Researcher: The target is a bacterial fasciclin domain-containing protein.

Target sequence: MKNFLSRTTGMLTSLAFTAAGLALAGCDSDSNDDSVGTVYEVAQDNGFGTLVAAIDAAGLRPALEADGPFTVFAPTDAAFAALPAGTVESLLLPENKSTLTDILTYHVVSGRVAATQVVTLTSATTLQGQNVTIEVVDGSVFINGARVTTVDVEADNGIIHVIDAVLLPAS

Starting minibinder: MSDDDDDDLKFPEWFYEFGIAFYDKMEKELDENAGSGSSAAERQRKFYAKQKKYYKDKYEKAKRKKASS

Folding the sequences together gives this model.
Amino acid sequence: MKNFLSRTTGMLTSLAFTAAGLALAGCDSDSNDDSVGTVYEVAQDNGFGTLVAAIDAAGLRPALEADGPFTVFAPTDAAFAALPAGTVESLLLPENKSTLTDILTYHVVSGRVAATQVVTLTSATTLQGQNVTIEVVDGSVFINGARVTTVDVEADNGIIHVIDAVLLPAS
Amino acid sequence: MSDDDDDDLKFPEWFYEFGIAFYDKMEKELDENAGSGSSAAERQRKFYAKQKKYYKDKYEKAKRKKASS
């Protein structure tokens, strides 16, 4: 079924549906093809649960839902799982919020940097303030040595590039 | 960047220890890929080695601060 949201809401939210019927544009697509969500929502929808939990713990959701544009290098849950045991748990503790914020903002670059631009760069400055190093190796793009596995994941306020390892602030 | 080695330890000691282990793993994975004949792979290996050293130096600095108090 294409629009699971509409079918599900038909049973639970019929009240709001009646009111919304007057305000809709008539062509109610099940997936807002005009709008895919913010980088936060796209990450959430694509199953980046650890990344989303970290953003919430750092209090960065409002920043990532701003107008941007932002480019986010999103580590997968597998990338976080490759970290030493207890690393993610430690970062999520309130006393480590500053460290977590630094790491997360190191994954964000101001501006919309598509894959075609990334491959022309040797570095980019993150919101954290330090640079990431960009290299192309045998046709693969590496950000601080993390391999980019999926590029150009569009969001309303930016773009996401999926990486297979967490980015650490570098010298 | 004006102060490469003069930065206070921005992160806790365990994070620097983690960074050593992380870049050691990245080096090992690169070696297993058998990319030794490629100049791109050599640049990447140098990057990992440099970052591992950076984290090792920071980790040793963190240990000295604890020991010297």
């Amino acid at each position: 079924m294409k629009n699971f949201l509409s079918r599900t809401t038909g049973m639970l939210t019929s009240l709001a549906f009646t009111a919304a019927g007057l305000a809709l544009a008539g062509c109610d697509s099940d997936s807002n093809d005009d709008s895919v969500g913010t980088v936060y929502e796209v990450a959430q929808d694509n199953g980046f649960g650890t990344l989303v939990a970290a953003i919430d713990a750092a209090g960065l959701r409002p920043a990532l839902e701003a107008d941007g544009p932002f480019t986010v290098f999103a580590p997968t849950d597998a990338a976080f799982a490759a970290l030493p045991a207890g690393t993610v748990e430690s970062l999520l503790l309130p006393e480590n919020k500053s460290t977590l914020t630094d790491i997360l903002t190191y994954h964000v670059v101001s501006g919309r940097v598509a894959a075609t631009q990334v491959v022309t760069l040797t570095s980019a400055t993150t919101l954290q303030g330090q640079n990431v190093t960009i290299e192309v190796v045998d046709g693969s793009v590496f950000i601080n040595g993390a391999r980019v596995t999926t590029v150009d994941v569009e969001a309303d306020n930016g773009i996401i590039h999926v990486i297979d390892a967490v980015l650490l602030p570098a010298s | 960047m004006s102060d490469d080695d003069d930065d206070d330890l921005k992160f806790p000691e365990w994070f620097y220890e983690f960074g050593i282990a992380f870049y050691d793993k990245m080096e090992k994975e690169l070696d297993e890929n058998a990319g030794s004949g490629s100049s791109a792979a050599e640049r990447q290996r140098k990057f990992y080695a440099k970052q591992k050293k950076y984290y090792k130096d920071k980790y040793e600095k963190a240990k000295r601060k604890k020991a010297s108090s």

Modeller: All structures and binding outcomes here are predictions, untested by experiment.

Researcher: What does Y55Q, in the binder's second helix, do?

Modeller: It is predicted to bind more weakly than the starting design, which remains the template. Binder Tyr55 hydrogen-bonds to the backbone of target Pro169, and with glutamine the binder's placement becomes uncertain. The shorter side chain may not reach that backbone.

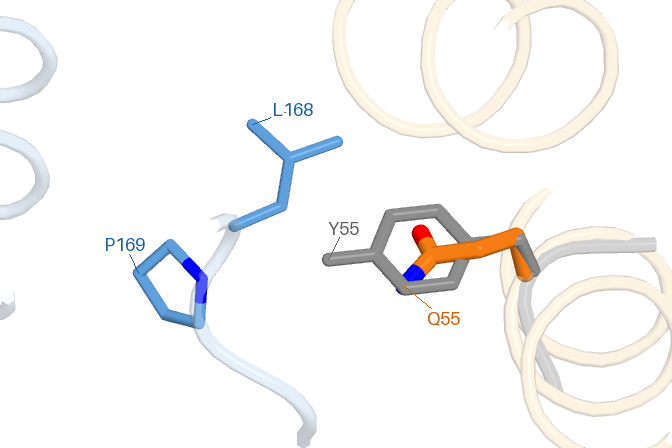
Y55Q beside target Leu168 and Pro169, with the old side chain gray, the new one orange and target residues blue. In every panel, a dashed line is a polar contact in that particular model; the text goes by what most predictions agree on, which may be fewer bonds.

Researcher: And F11T, in the loop before the first helix?

Modeller: It underperforms in silico and is dropped. Binder Phe11 rests against target Thr99, Asp102 and Pro169, whereas the threonine variant has no reliable binding arrangement. Threonine is probably too small to cover this patch.

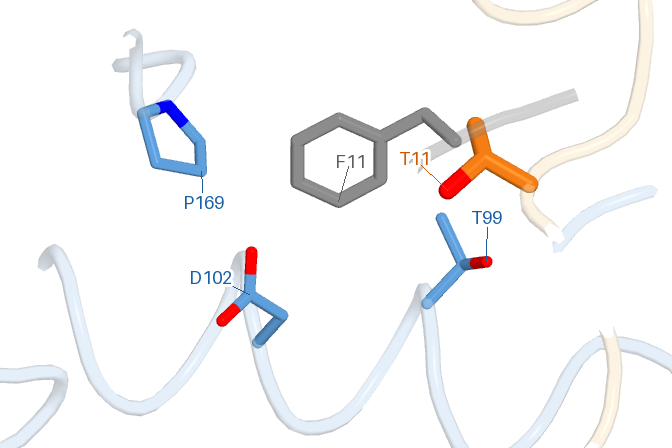
F11T with target Thr99, Asp102 and Pro169.

Researcher: What about R43Y, in the second helix?

Modeller: It is predicted to bind far more tightly and becomes the template. Binder Arg43 only grazes target Glu135, but tyrosine lies against Glu135, Val137 and Phe142. Its ring likely suits that partly hydrophobic surface better than a flexible, charged chain. Binder Ala40 also gains contact with target Phe142 and a backbone hydrogen bond to Asp138, while binder Gln44 bonds to the backbone of target Gly145.

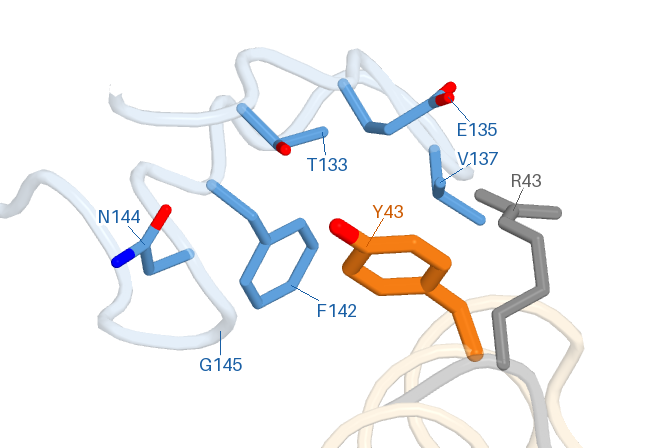
R43Y, with the old binder laid onto the new pose, near target Glu135, Val137 and Phe142.

Researcher: How does P12Q/F22I fare, changing the loop and first helix?

Modeller: The pair is predicted to be severely damaging, so the template stays. Binder Pro12 just brushes target Thr99, while binder Phe22 sits against target Leu83 and Leu168. The variant cannot be placed with confidence. Lost aromatic packing is a plausible cause, but so is a looser loop, and this trial cannot separate them.

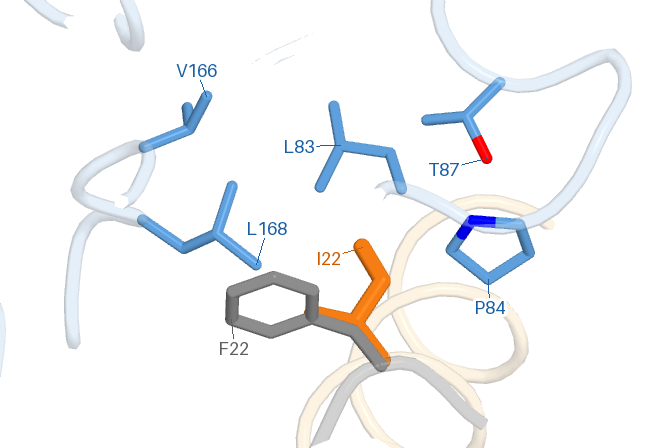
F22I with target Leu83, Pro84 and Leu168.

Researcher: And S39R/A40E, in the second helix?

Modeller: This pair outperforms the template in silico and is carried forward. Binder Arg39 leans on target Asp138, where serine made a backbone hydrogen bond. Binder Glu40 keeps alanine's contacts with target Val137 and Phe142, adding a hydrogen bond to Ser140 and a salt bridge to Arg147. The new contacts apparently outweigh a lost salt bridge between binder Lys10 and target Asp102, though neither replacement is isolated here.

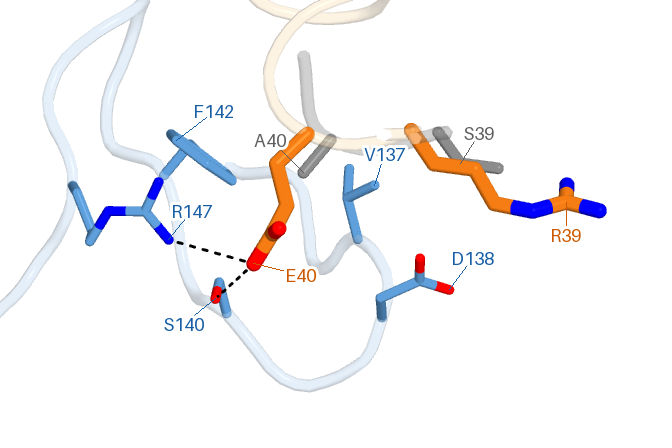
S39R/A40E with target Asp138, Ser140 and Arg147.

Researcher: What happens with F47K, further along that helix?

Modeller: Predicted binding is weaker, so phenylalanine stays. Binder Phe47 covers target Asn144 and Gly145; lysine keeps Asn144 and hydrogen-bonds to Thr133. However, binder Tyr43 loses its bond to the backbone of target Asn144, and binder Gln51 loses contacts with target Ala170 and Ser171. The new polar bond seems poor compensation.

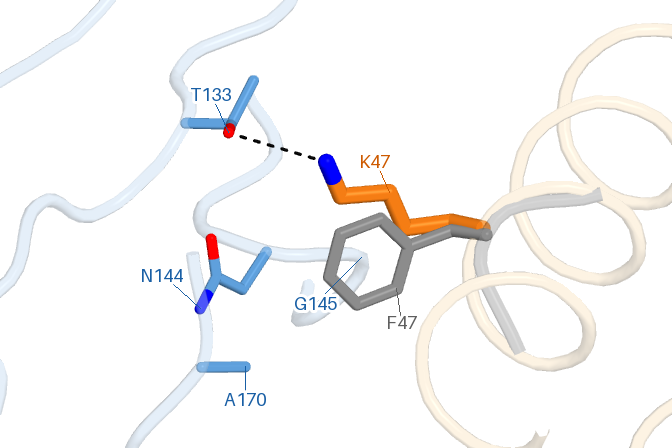
F47K with target Thr133, Asn144 and Gly145.

Researcher: What does Y43E do?

Modeller: It underperforms by a wide margin in silico and is discarded. Binder Tyr43 contacts target Glu135, Val137 and Phe142 and bonds to the Asn144 backbone. With glutamate, no dependable complex emerges. Presumably the ring is missed, and the negative charge may repel target Glu135.

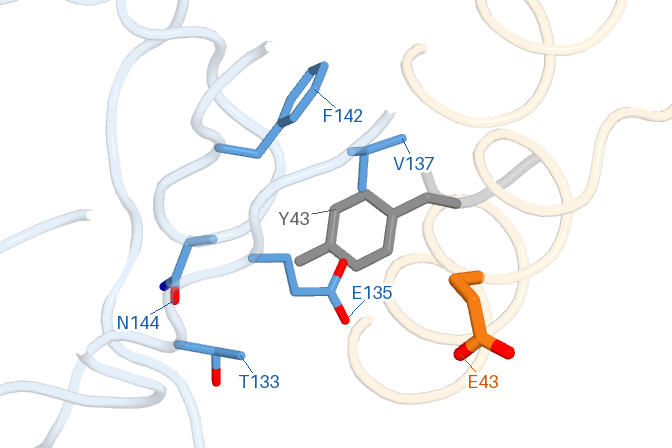
Y43E with target Glu135, Val137, Phe142 and Asn144.

Researcher: And F18Y, in the first helix?

Modeller: It is predicted to be tolerated, with no real gain, so the template is unchanged. Binder Phe18 touches target Leu83, Pro84, Thr87 and Leu168. Tyrosine trades the leucines for Gly86. Elsewhere, binder Lys10 regains its salt bridge and binder Phe22 reaches target Ala82, but binder Gln51 loses hydrogen bonds to target Ser171. These shifts may cancel out.

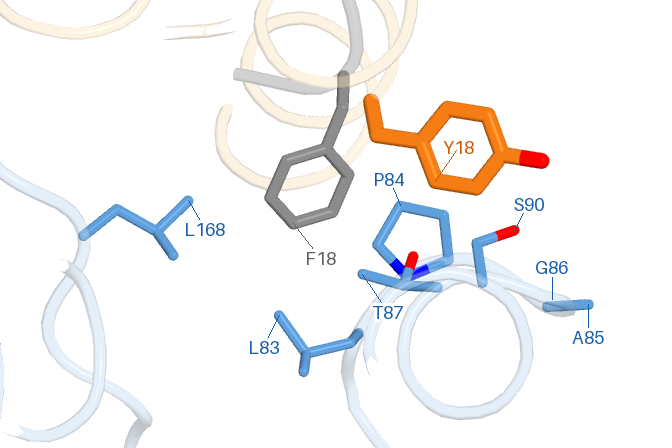
F18Y with target Leu83, Pro84, Gly86, Thr87 and Leu168.

Researcher: What about F18M at the same position?

Modeller: This variant is predicted to bind more tightly and is the new template. Methionine keeps target Pro84, Thr87 and Leu168 while giving up Leu83. Binder Pro12 and Phe22 gain contact with target Thr99 and Ala82 respectively, though binder Tyr48 eases off target Gly145. A flexible hydrophobic chain may let neighbouring residues settle better than either ring does.

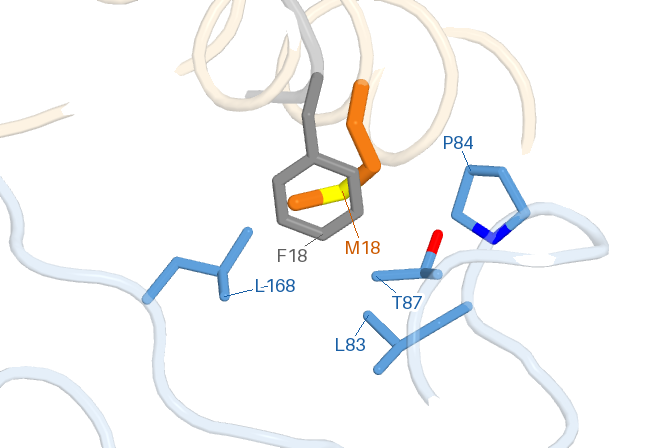
F18M with target Leu83, Pro84, Thr87 and Leu168.

Researcher: How does K58R, late in the second helix, compare?

Modeller: Predicted binding is essentially unchanged, and lysine stays. Neither side chain makes lasting contact with the target, which probably explains why exchanging these positive residues matters so little.

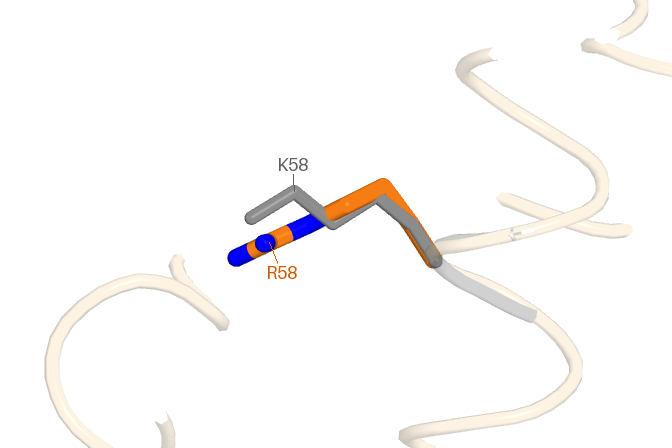
K58R, with no target residue close enough to be drawn.

Researcher: And F15L/E40D, with one replacement in each helix?

Modeller: Together they are predicted to be damaging and are not kept. Binder Phe15 spans target Thr99, Ile103 and Leu168, while leucine reaches only Ile103. Binder Asp40 retains target Val137, Phe142 and the Arg147 salt bridge, but loses Ser140. Both side chains are smaller, and lost reach at either could be responsible.

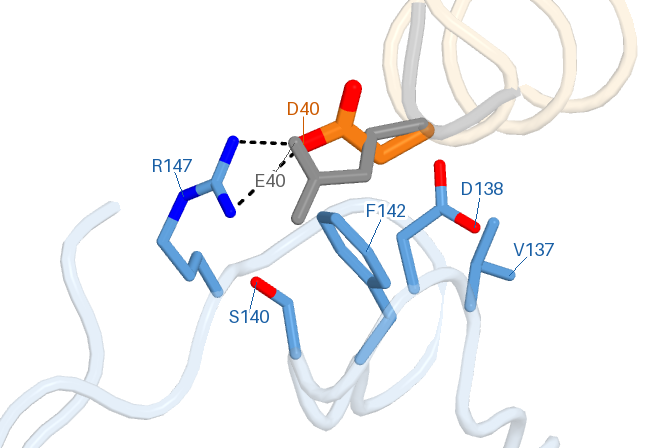
E40D with target Val137, Ser140, Phe142 and Arg147.

Researcher: What comes of F22Y, in the first helix?

Modeller: It performs about like the template in silico and is not adopted. Both rings lie against target Ala82, Leu83, Pro84 and Leu168, so the hydroxyl appears to add little. Binder Glu40 also comes near the like-charged target Asp138.

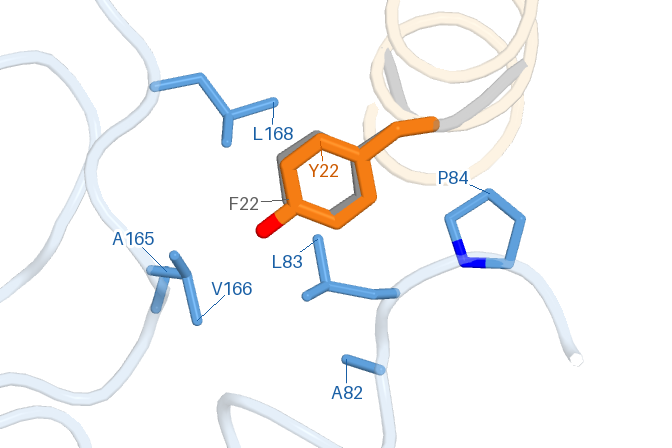
F22Y with target Ala82, Leu83, Pro84 and Leu168.

Researcher: And R39L, in the second helix?

Modeller: Leucine is predicted to be tolerated, though the template keeps arginine. Contact with target Asp138 persists, but the salt bridge that binder Arg39 makes to it in this template disappears, and binder Glu40 sits near that same acid. The bridge therefore seems dispensable.

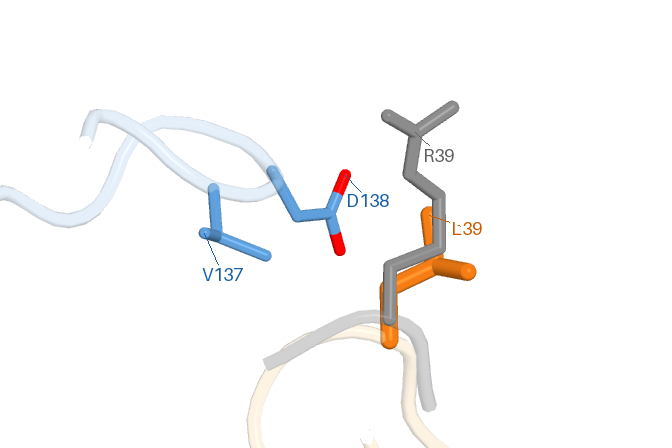
R39L with target Val137 and Asp138.

Researcher: What about R39K?

Modeller: Again predicted binding hardly moves, and arginine stays. Lysine touches target Asp138 without a salt bridge, and binder Glu40 again approaches that acid. Since arginine, leucine and lysine fare alike, contact may matter more than charge here.

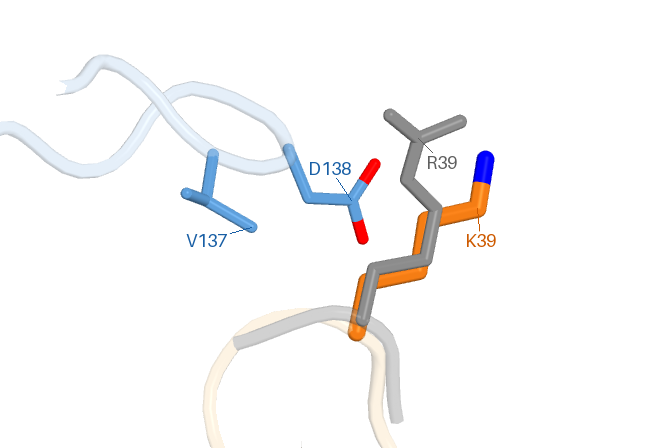
R39K with target Val137 and Asp138.

Researcher: How does Y23L, in the first helix, do?

Modeller: It comes out about level in silico and is not carried forward. Binder Tyr23 touches target Leu168, while leucine has no stable partner. Binder Phe15 and Met18 also lose that target leucine, and binder Pro12 loses target Thr99. New contacts from binder Lys10, Tyr48 and Gln51, to target Gln130, Gly145 and the Leu168 backbone respectively, may compensate.

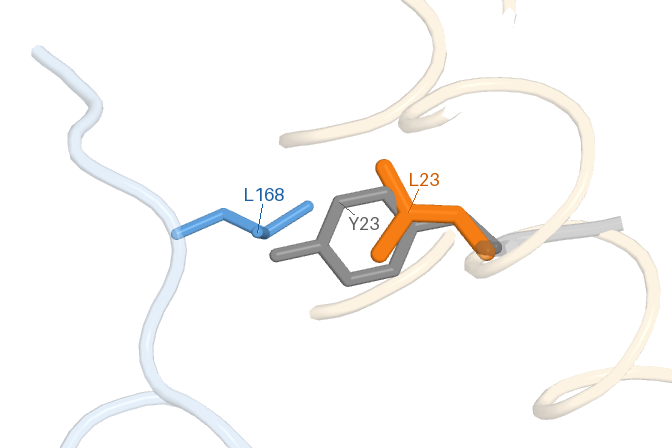
Y23L with target Leu168.

Researcher: And Q44N/Y48F, in the second helix?

Modeller: This variant is predicted to bind far more weakly, so the template stands. Binder Asn44 still touches target Phe142 but lacks glutamine's hydrogen bond to the Gly145 backbone. Binder Phe48 rests on that glycine, which tyrosine only skims. Binder Tyr43 also loses its bond to target Asn144, and binder Pro12 and Glu40 lose packing against target Thr99 and Ser140 respectively. The shorter amide may be at fault, but the missing tyrosine hydroxyl cannot be excluded.

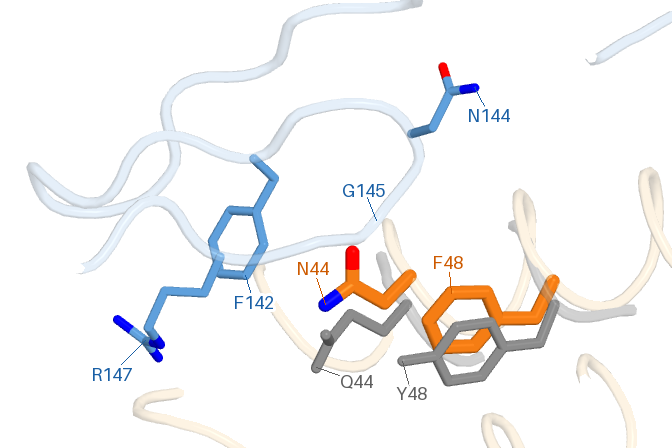
Q44N/Y48F with target Phe142, Asn144 and Gly145.

Researcher: Which design is best overall?

Modeller: The one carrying F18M/S39R/A40E/R43Y. It has a confidently modelled interface and is predicted to bind far more tightly than the start.

Final sequence: MSDDDDDDLKFPEWFYEMGIAFYDKMEKELDENAGSGSREAEYQRKFYAKQKKYYKDKYEKAKRKKASS

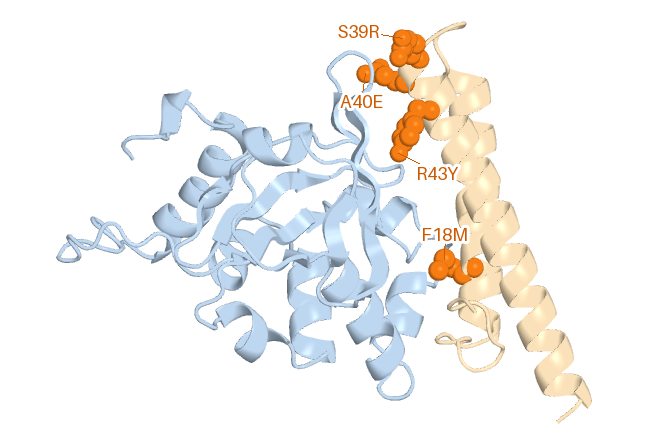
The whole final complex, with the target pale blue, the binder pale orange and side chains that differ from the start as orange spheres.

Researcher: What does this target want from a binder?

Modeller: The predictions favor hydrophobic cover over target Leu83, Pro84, Thr99, Ile103 and Leu168, supplied by the binder's loop and first helix. That means a ring at binder position 11, probably rings at 15 and 22, and flexible methionine at 18.

On the second helix, they most clearly favor binder Tyr43 against target Val137 and Phe142. They also favor binder Phe47 over lysine, and Tyr55 reaching the target backbone. Binder Glu40 and Gln44 appear to offer the length needed for their hydrogen bonds, although that evidence comes from paired replacements. Binder positions 23, 39 and 58 tolerate the alternatives tried.

The predictions argue against exchanging the binder's interface rings for charged or small polar residues, especially an acid beside target Glu135, and against shortening side chains that hydrogen-bond to the target's backbone.